# Nanobody edits against a DUF4272 protein

The target was a DUF4272 domain-containing protein from Bacteroidota, and the sequence used may be one domain of it. The site considered here spanned helices and neighboring loops.

Target sequence: MTEEQKIKVREFNNQIIADKNYRFNSWLPVLEDPNMRSLDEIKGRMSVMNALINISFEAPITFIRKWIEKHDLTSHLSNWENEILLKDNDELSDYEINSLRWYLEGLWALMWATKTVPNLDETEWCGENMATFLPDLEENETNEKISQLKELRTDDEVYNMLDLYYRFHWYCVDERIKGVEAKINEGIVYERRKALEWLINKDSDWDDIEMGT

Starting nanobody (VHH): QVQLVESGGGLVQAGGSLRLSCAASGLTGGILSMAWFRRAPGKEREFVAAISVFLGITYYADSVKGRFTISRDHAKNTVSLQMNSLRPEDTAVYYCAALAFGDFRSPRAEESYQYWGQGTRVTVSA

Backbone model:
Amino acid sequence: MTEEQKIKVREFNNQIIADKNYRFNSWLPVLEDPNMRSLDEIKGRMSVMNALINISFEAPITFIRKWIEKHDLTSHLSNWENEILLKDNDELSDYEINSLRWYLEGLWALMWATKTVPNLDETEWCGENMATFLPDLEENETNEKISQLKELRTDDEVYNMLDLYYRFHWYCVDERIKGVEAKINEGIVYERRKALEWLINKDSDWDDIEMGT
Amino acid sequence: QVQLVESGGGLVQAGGSLRLSCAASGLTGGILSMAWFRRAPGKEREFVAAISVFLGITYYADSVKGRFTISRDHAKNTVSLQMNSLRPEDTAVYYCAALAFGDFRSPRAEESYQYWGQGTRVTVSA
């Protein structure tokens, strides 16, 4: 993308934020060029995130680890997630369990990126129908629902959405620093932004994504 | 405003069946789990069953496992509890509850639930 195109995306998204009566920072920089992950990498990440979310809902870690291994998905795990999978369920902290539950919103962003769902409306939680698009591990389903996905949004679509979520995130942080509650949920925004940051940069490490504003 | 309204309670013979329903309104998202709790006369309220909203994962108290089935109808915003092989010990007021997204919260723990219905009475005669 040209610098002019990036500035136009920023201007467009600042206007969206203004129209919603959110605050924005006009000095917030433009994003770097997309360097998108492959569809296969994204599907693998979606698959392990879905499996790990089940742990936050009390699924046995031993079962989830075996499911991931059976479907040849271990290369898609982060280092932190590998550490989680070595524990017993009763060894998980509340922080670890809560972190895995928030994967629902990051997974929702990846479902948007693969055209599985049409929207990332910042005012709405992930869709209550999302389980219908995902393997049901309680029923011991295979990974077919994810592995058969064929579509990915364009570099431009992902760039535009990430730019918007970067600016939403700034707004949430600024309100929190001022001791007020933003009109949108910072957790939703954070988790979707993190997934989009990982997606757009194939060299990023899930454990080490820069989330500064 | 989230509102939960239970129905389907009543009197039933031991060995019989009953289906409870909970109609939810004002759900705008952010609900992680829906559950049934019960309070027998002279006892504390106890967990019966829960279902996760997004993944459909089900949870049961040991005392009801295999006899009760929780389910959710997304289109009608209802959660249901099918109660089979009823026993006199199942006599209680049954409450529907909803758990919101946030800090860690167990689907089984009463204190995790922010929204409660008024309850529906189930009496199981010998």

All structures and effects on binding came from computation, and nothing was measured. Numbering ran sequentially along each chain and did not follow an antibody scheme. Each mutant was made from, and compared with, the best design so far, called the reference.

## 1. Position 101

The edit was F to P at position 101, in CDR3. The starting nanobody had no reliable placement on the target, so its F101 had no assignable contacts. The mutant scored below the reference and was dropped. It too lacked a clear placement, leaving no contacts to explain the result.

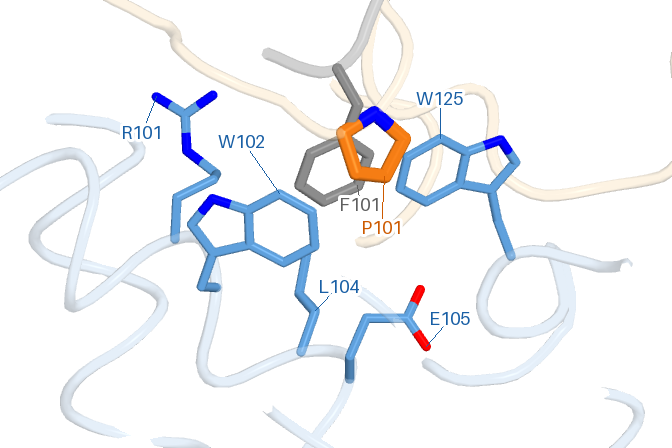
F to P at position 101 near target R101, W102, L104 and W125, with the old side chain gray, the new one orange and target residues blue. Only one of the repeated predictions is pictured each time, with dashes for its possible hydrogen bonds; the text goes by what most predictions agree on, which may be fewer bonds.

## 2. Position 30

In CDR1, G to S at position 30 added a small polar side chain where contacts were unknown. The edit was predicted to be harmful and was not kept. The binding mode remained uncertain, as did the cause.

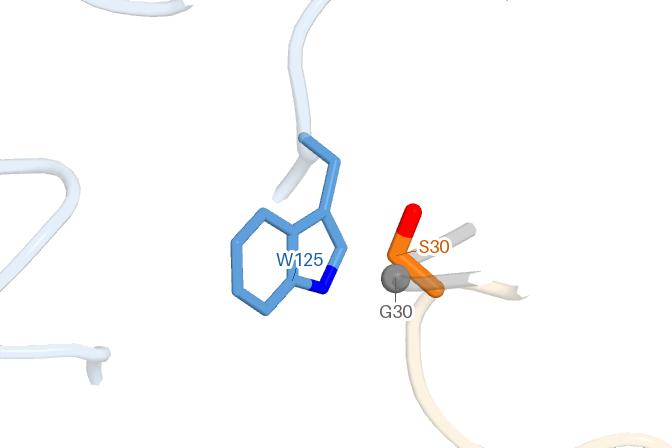
G to S at position 30, beside target W125.

## 3. Position 104

F to S at position 104 removed a CDR3 aromatic ring whose partners were undefined. This mutant scored far above the reference and replaced it. The nanobody now had a well-defined placement, with its S104 against target helix residues D94, I97 and N98. A small polar residue probably fitted this largely polar patch, where the ring may have kept the loop from settling.

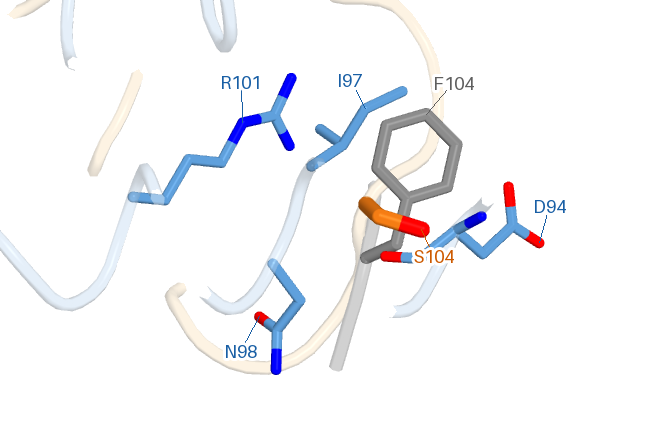
F to S at position 104, with target D94, I97, N98 and R101.

## 4. Positions 102 and 106

Two CDR3 edits came together: G to Q at position 102 and S to R at position 106. The glycine had grazed target N98, and the serine had hydrogen-bonded to target E58. The pair was computed to be strongly unfavorable and was discarded. The nanobody could no longer be placed reliably. Although arginine can pair with glutamate, either larger side chain might have crowded the interface.

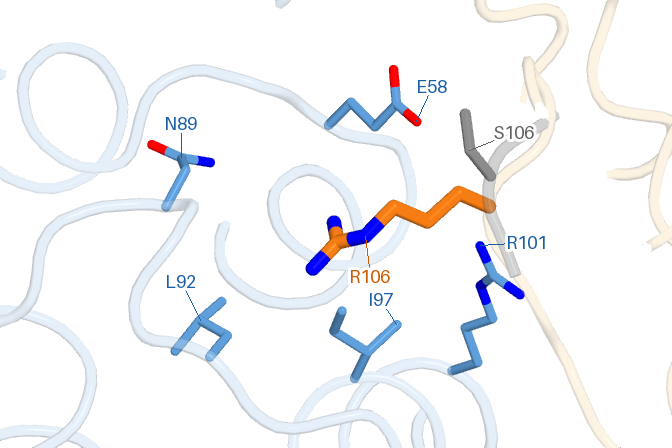
S to R at position 106, with target E58, I97 and R101.

## 5. Positions 101 and 104

This mutant combined F to L at position 101 with S to T at position 104. The phenylalanine had rested on target W102, L104 and W125, and the serine on target D94, I97 and N98. It scored far below the reference, which stood. No dependable binding mode remained. Lost aromatic packing or crowding by threonine's extra methyl could have been responsible, but the effects were not separated.

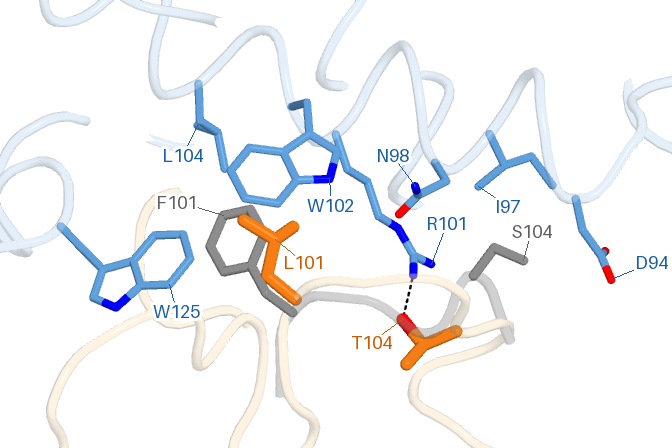
F to L at position 101 and S to T at position 104, with target D94, I97, N98, W102, L104 and W125.

## 6. Position 52

S to G at position 52 removed a CDR2 side chain that had lain against target F57. The edit was predicted to be very harmful, so serine stayed. The mutant's placement was uncertain, perhaps because glycine both gave up that contact and loosened the loop.

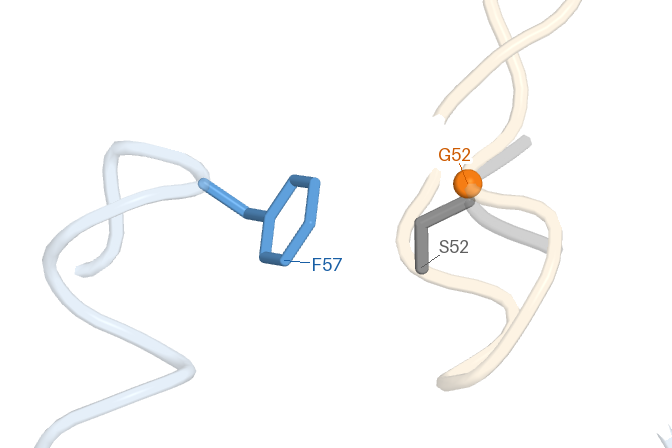
S to G at position 52, beside target F57.

## 7. Position 54

F to Y at position 54 added a hydroxyl to a CDR2 ring nestled among target L104, C126, G127, E128 and M130. The edit was computed to be favorable and was carried forward.

Tyrosine kept the same partners. Binder I57 moved from target F57 to target E138, while binder S104 traded its packing on target D94 and I97 for a backbone hydrogen bond to target R101. The more polar ring may have suited this partly polar surface, though no hydrogen bond from its hydroxyl appeared.

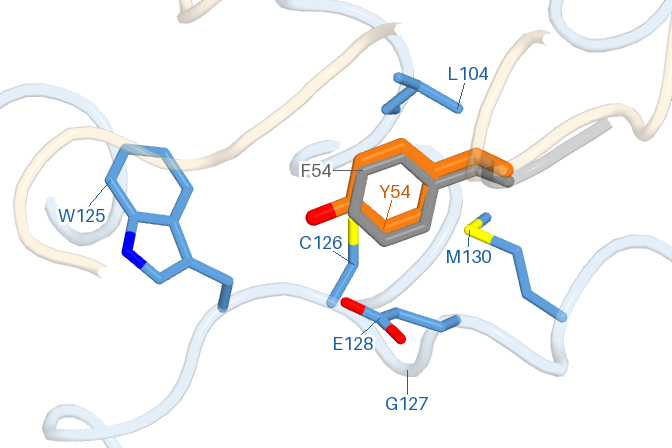
F to Y at position 54, with target L104, C126, G127, E128 and M130.

## 8. Positions 30 and 52

G to I at position 30 accompanied S to V at position 52. The glycine had lightly brushed target W125, and the serine had contacted target F57. Together the edits scored far below the reference and were dropped. Isoleucine leaned on target W125 and valine still met target F57, but binder L55 lost target N54 and binder I57 lost target E138. Either branched side chain could have displaced CDR2.

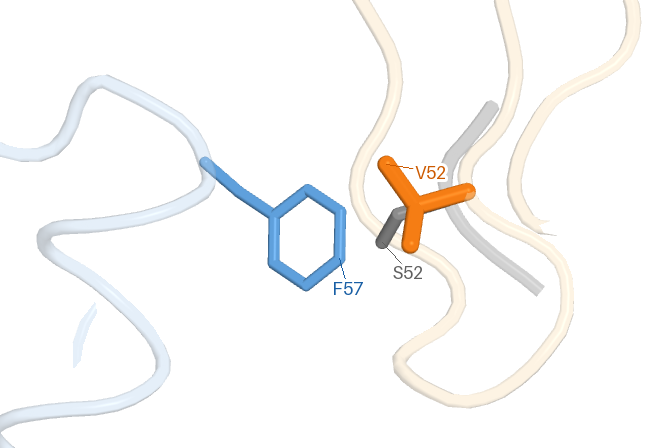
S to V at position 52, beside target F57.

## 9. Position 99

L to M at position 99 changed a CDR3 residue in marginal contact with target R101. Predicted to be helpful, the edit became part of the reference. Methionine touched target R101 just as lightly, and binder S104 lost its backbone hydrogen bond to that residue. These contacts did not explain the gain.

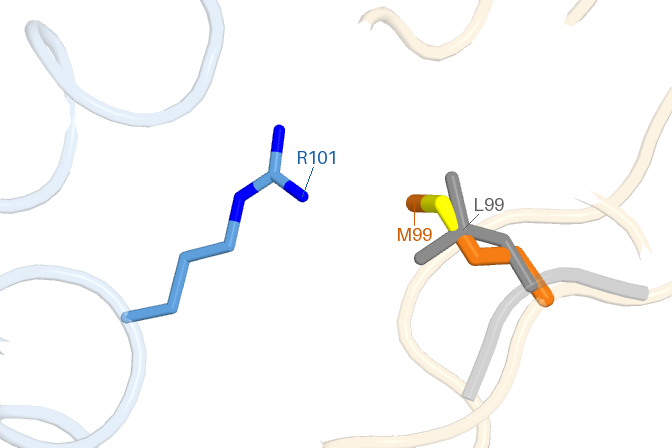
L to M at position 99, beside target R101.

## 10. Position 103

The edit was D to Y at position 103, where the CDR3 backbone had hydrogen-bonded to target R101. It was predicted to be harmless but brought no clear gain, and the reference stayed. Tyrosine lay against target Y95 and N98, and the backbone bond was gone. The new packing may have roughly offset that loss.

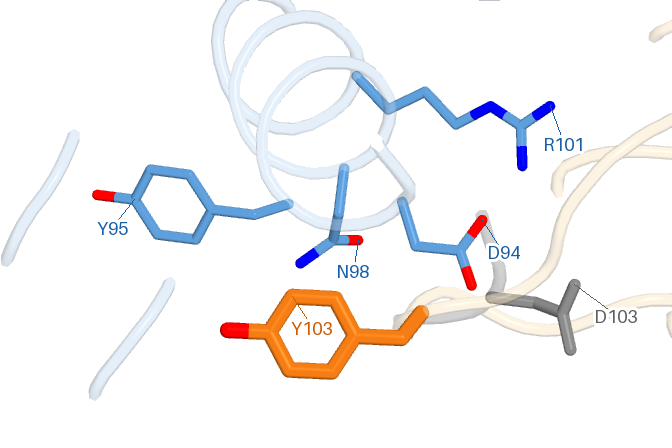
D to Y at position 103, with target D94, Y95, N98 and R101.

## 11. Position 30

G to L at position 30 placed a hydrophobic side chain where glycine had skimmed target W125. The mutant was computed to be strongly unfavorable and was set aside.

Leucine packed against target W125, and several CDR2 contacts appeared. Binder Y54 made a backbone-to-backbone hydrogen bond with target A131, binder I57 met target N54, and binder T58 hydrogen-bonded to target E138. However, binder F101 lost target L104. That packing, or glycine's backbone freedom, may have mattered more than the added contacts.

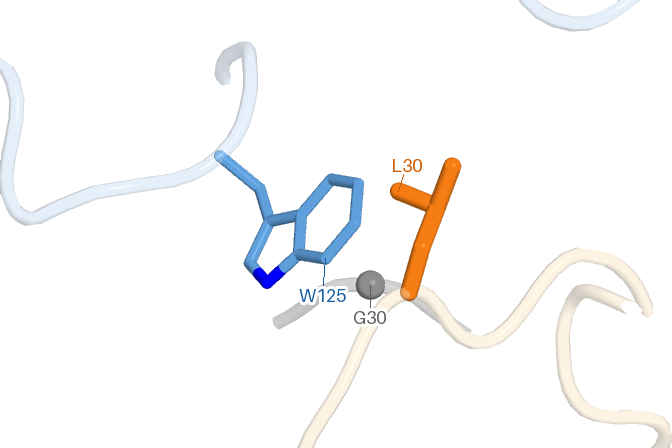
G to L at position 30, beside target W125.

## 12. Positions 59 and 104

Y to I at position 59 was paired with S to I at position 104. The CDR2 tyrosine had hydrogen-bonded to the backbone of target F57 and rested on target E58. In this reference, the serine lay against target D94 and I97. The pair was predicted to be very harmful and was not kept. The nanobody lost its defined placement. Isoleucine could not supply the tyrosine's hydrogen bond and may have been too bulky at position 104, but neither edit was tested alone.

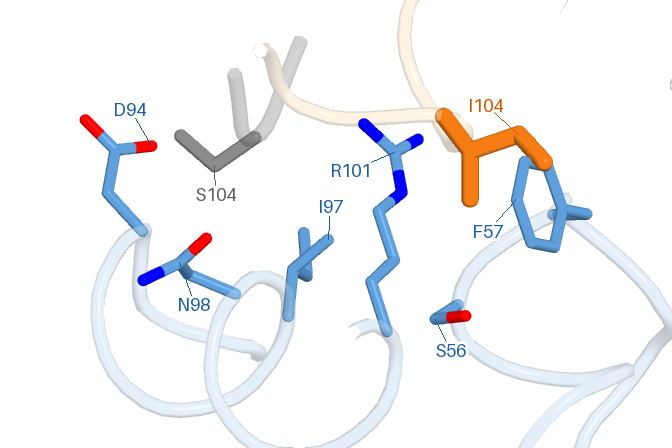
S to I at position 104, laid onto the earlier design's pose, with target D94, I97, N98 and R101.

## 13. Position 30

G to P at position 30 replaced the glycine at the edge of target W125 with a rigid ring. The mutant scored far below the reference, and glycine remained. Proline sat against target W125 while binder F101 lost target L104, as with leucine. This suggested that filling the space beside target W125 disturbed nearby CDR3 packing.

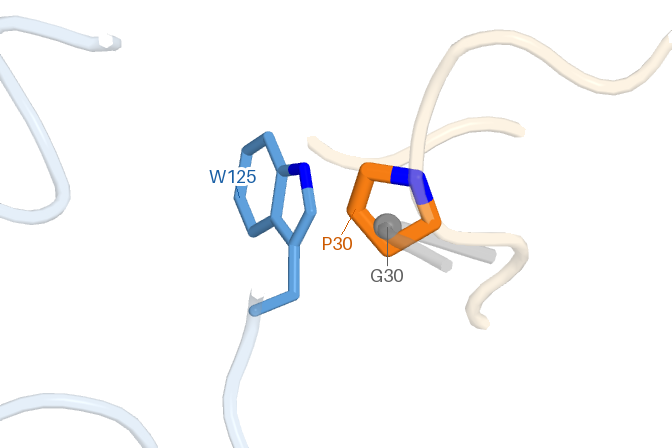
G to P at position 30, beside target W125.

## 14. Positions 103 and 105

This mutant carried D to N at position 103 and R to G at position 105. Both old CDR3 residues had hydrogen-bonded to target R101 through their backbones. It scored above the reference and took its place. Both bonds persisted, so the contacts offered no explanation. Removing a positive charge near target R101, or freeing the loop, might have helped, but neither edit could be credited alone.

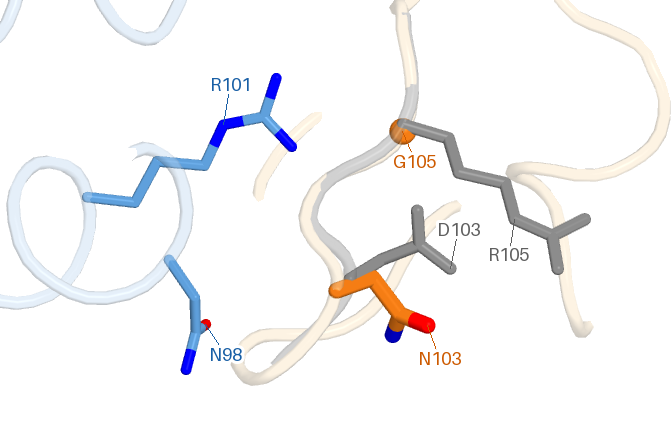
D to N at position 103 and R to G at position 105, with target N98 and R101.

## 15. Position 107

P to Y at position 107 changed a CDR3 proline that had rested on target E58. The edit was computed to be unfavorable and was dropped. Tyrosine kept that packing and added a hydrogen bond to target E58, but binder S104 lost its hydrogen bond to target D94. Proline's rigidity probably helped hold the loop in position.

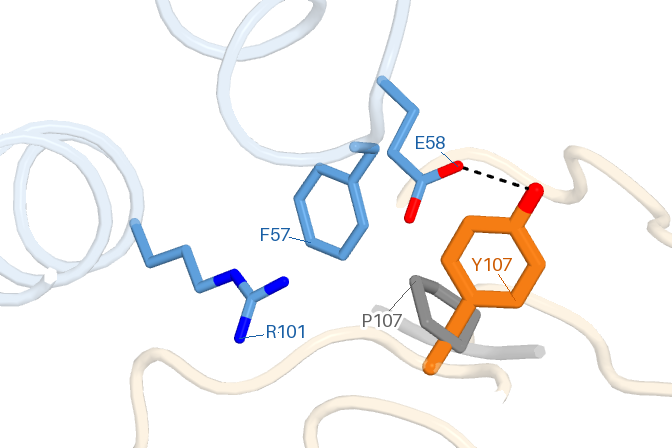
P to Y at position 107, with target F57, E58 and R101.

## 16. Positions 30 and 57

G to P at position 30 came with I to L at position 57. The glycine had just reached target W125, and the isoleucine had packed against target E138. The mutant scored below the reference, which was retained. Proline pressed on target W125, and leucine kept the contact with target E138. Proline was the likelier cause, given its earlier result alone, and leucine's own effect was unknown.

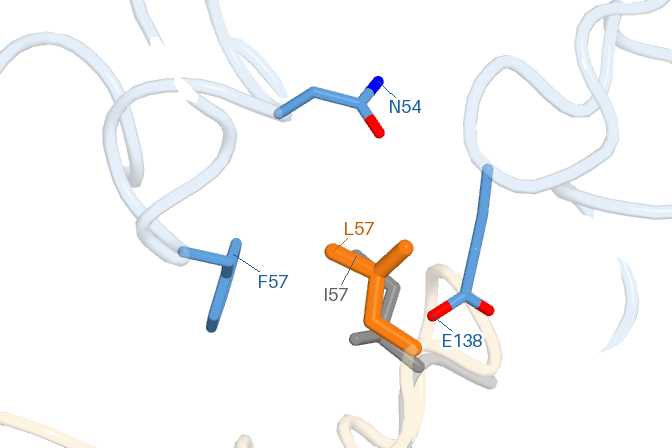
I to L at position 57, with target N54, F57 and E138.

## The best design and what the predictions favored

Mutant 14 was the best overall, scoring far above the start with a confidently predicted interface. It carried F to Y at position 54, L to M at position 99, D to N at position 103, F to S at position 104 and R to G at position 105.

Final sequence: QVQLVESGGGLVQAGGSLRLSCAASGLTGGILSMAWFRRAPGKEREFVAAISVYLGITYYADSVKGRFTISRDHAKNTVSLQMNSLRPEDTAVYYCAAMAFGNSGSPRAEESYQYWGQGTRVTVSA

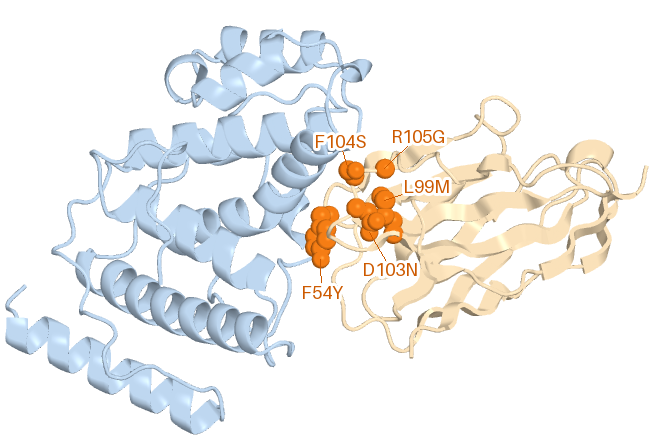
The final complex, with the target pale blue, the binder pale orange and side chains that differ from the start as orange spheres.

The predictions favored a binder with aromatic rings at positions 54 and 101. Binder Y54 covered target L104, C126 to E128 and M130, while binder F101 met target W102, L104 and W125. Binder L32, S52, L55 and Y59 gathered around target F57. In the binder's framework, R72 formed a salt bridge and H74 a hydrogen bond with target E128.

In CDR3, the clearest preference was for a small polar serine at position 104, facing target D94, I97 and N98. The backbones of binder N103 and G105 held target R101, and binder S106 and P107 engaged target E58. Methionine was preferred to leucine at position 99, for no evident structural reason.

The predictions argued against replacing binder G30, removing the side chain at position 52, placing a bulky ring at position 104, or exchanging binder P107 for tyrosine. Added contacts often came at the cost of existing ones, and the favored design kept small residues around its aromatic anchors.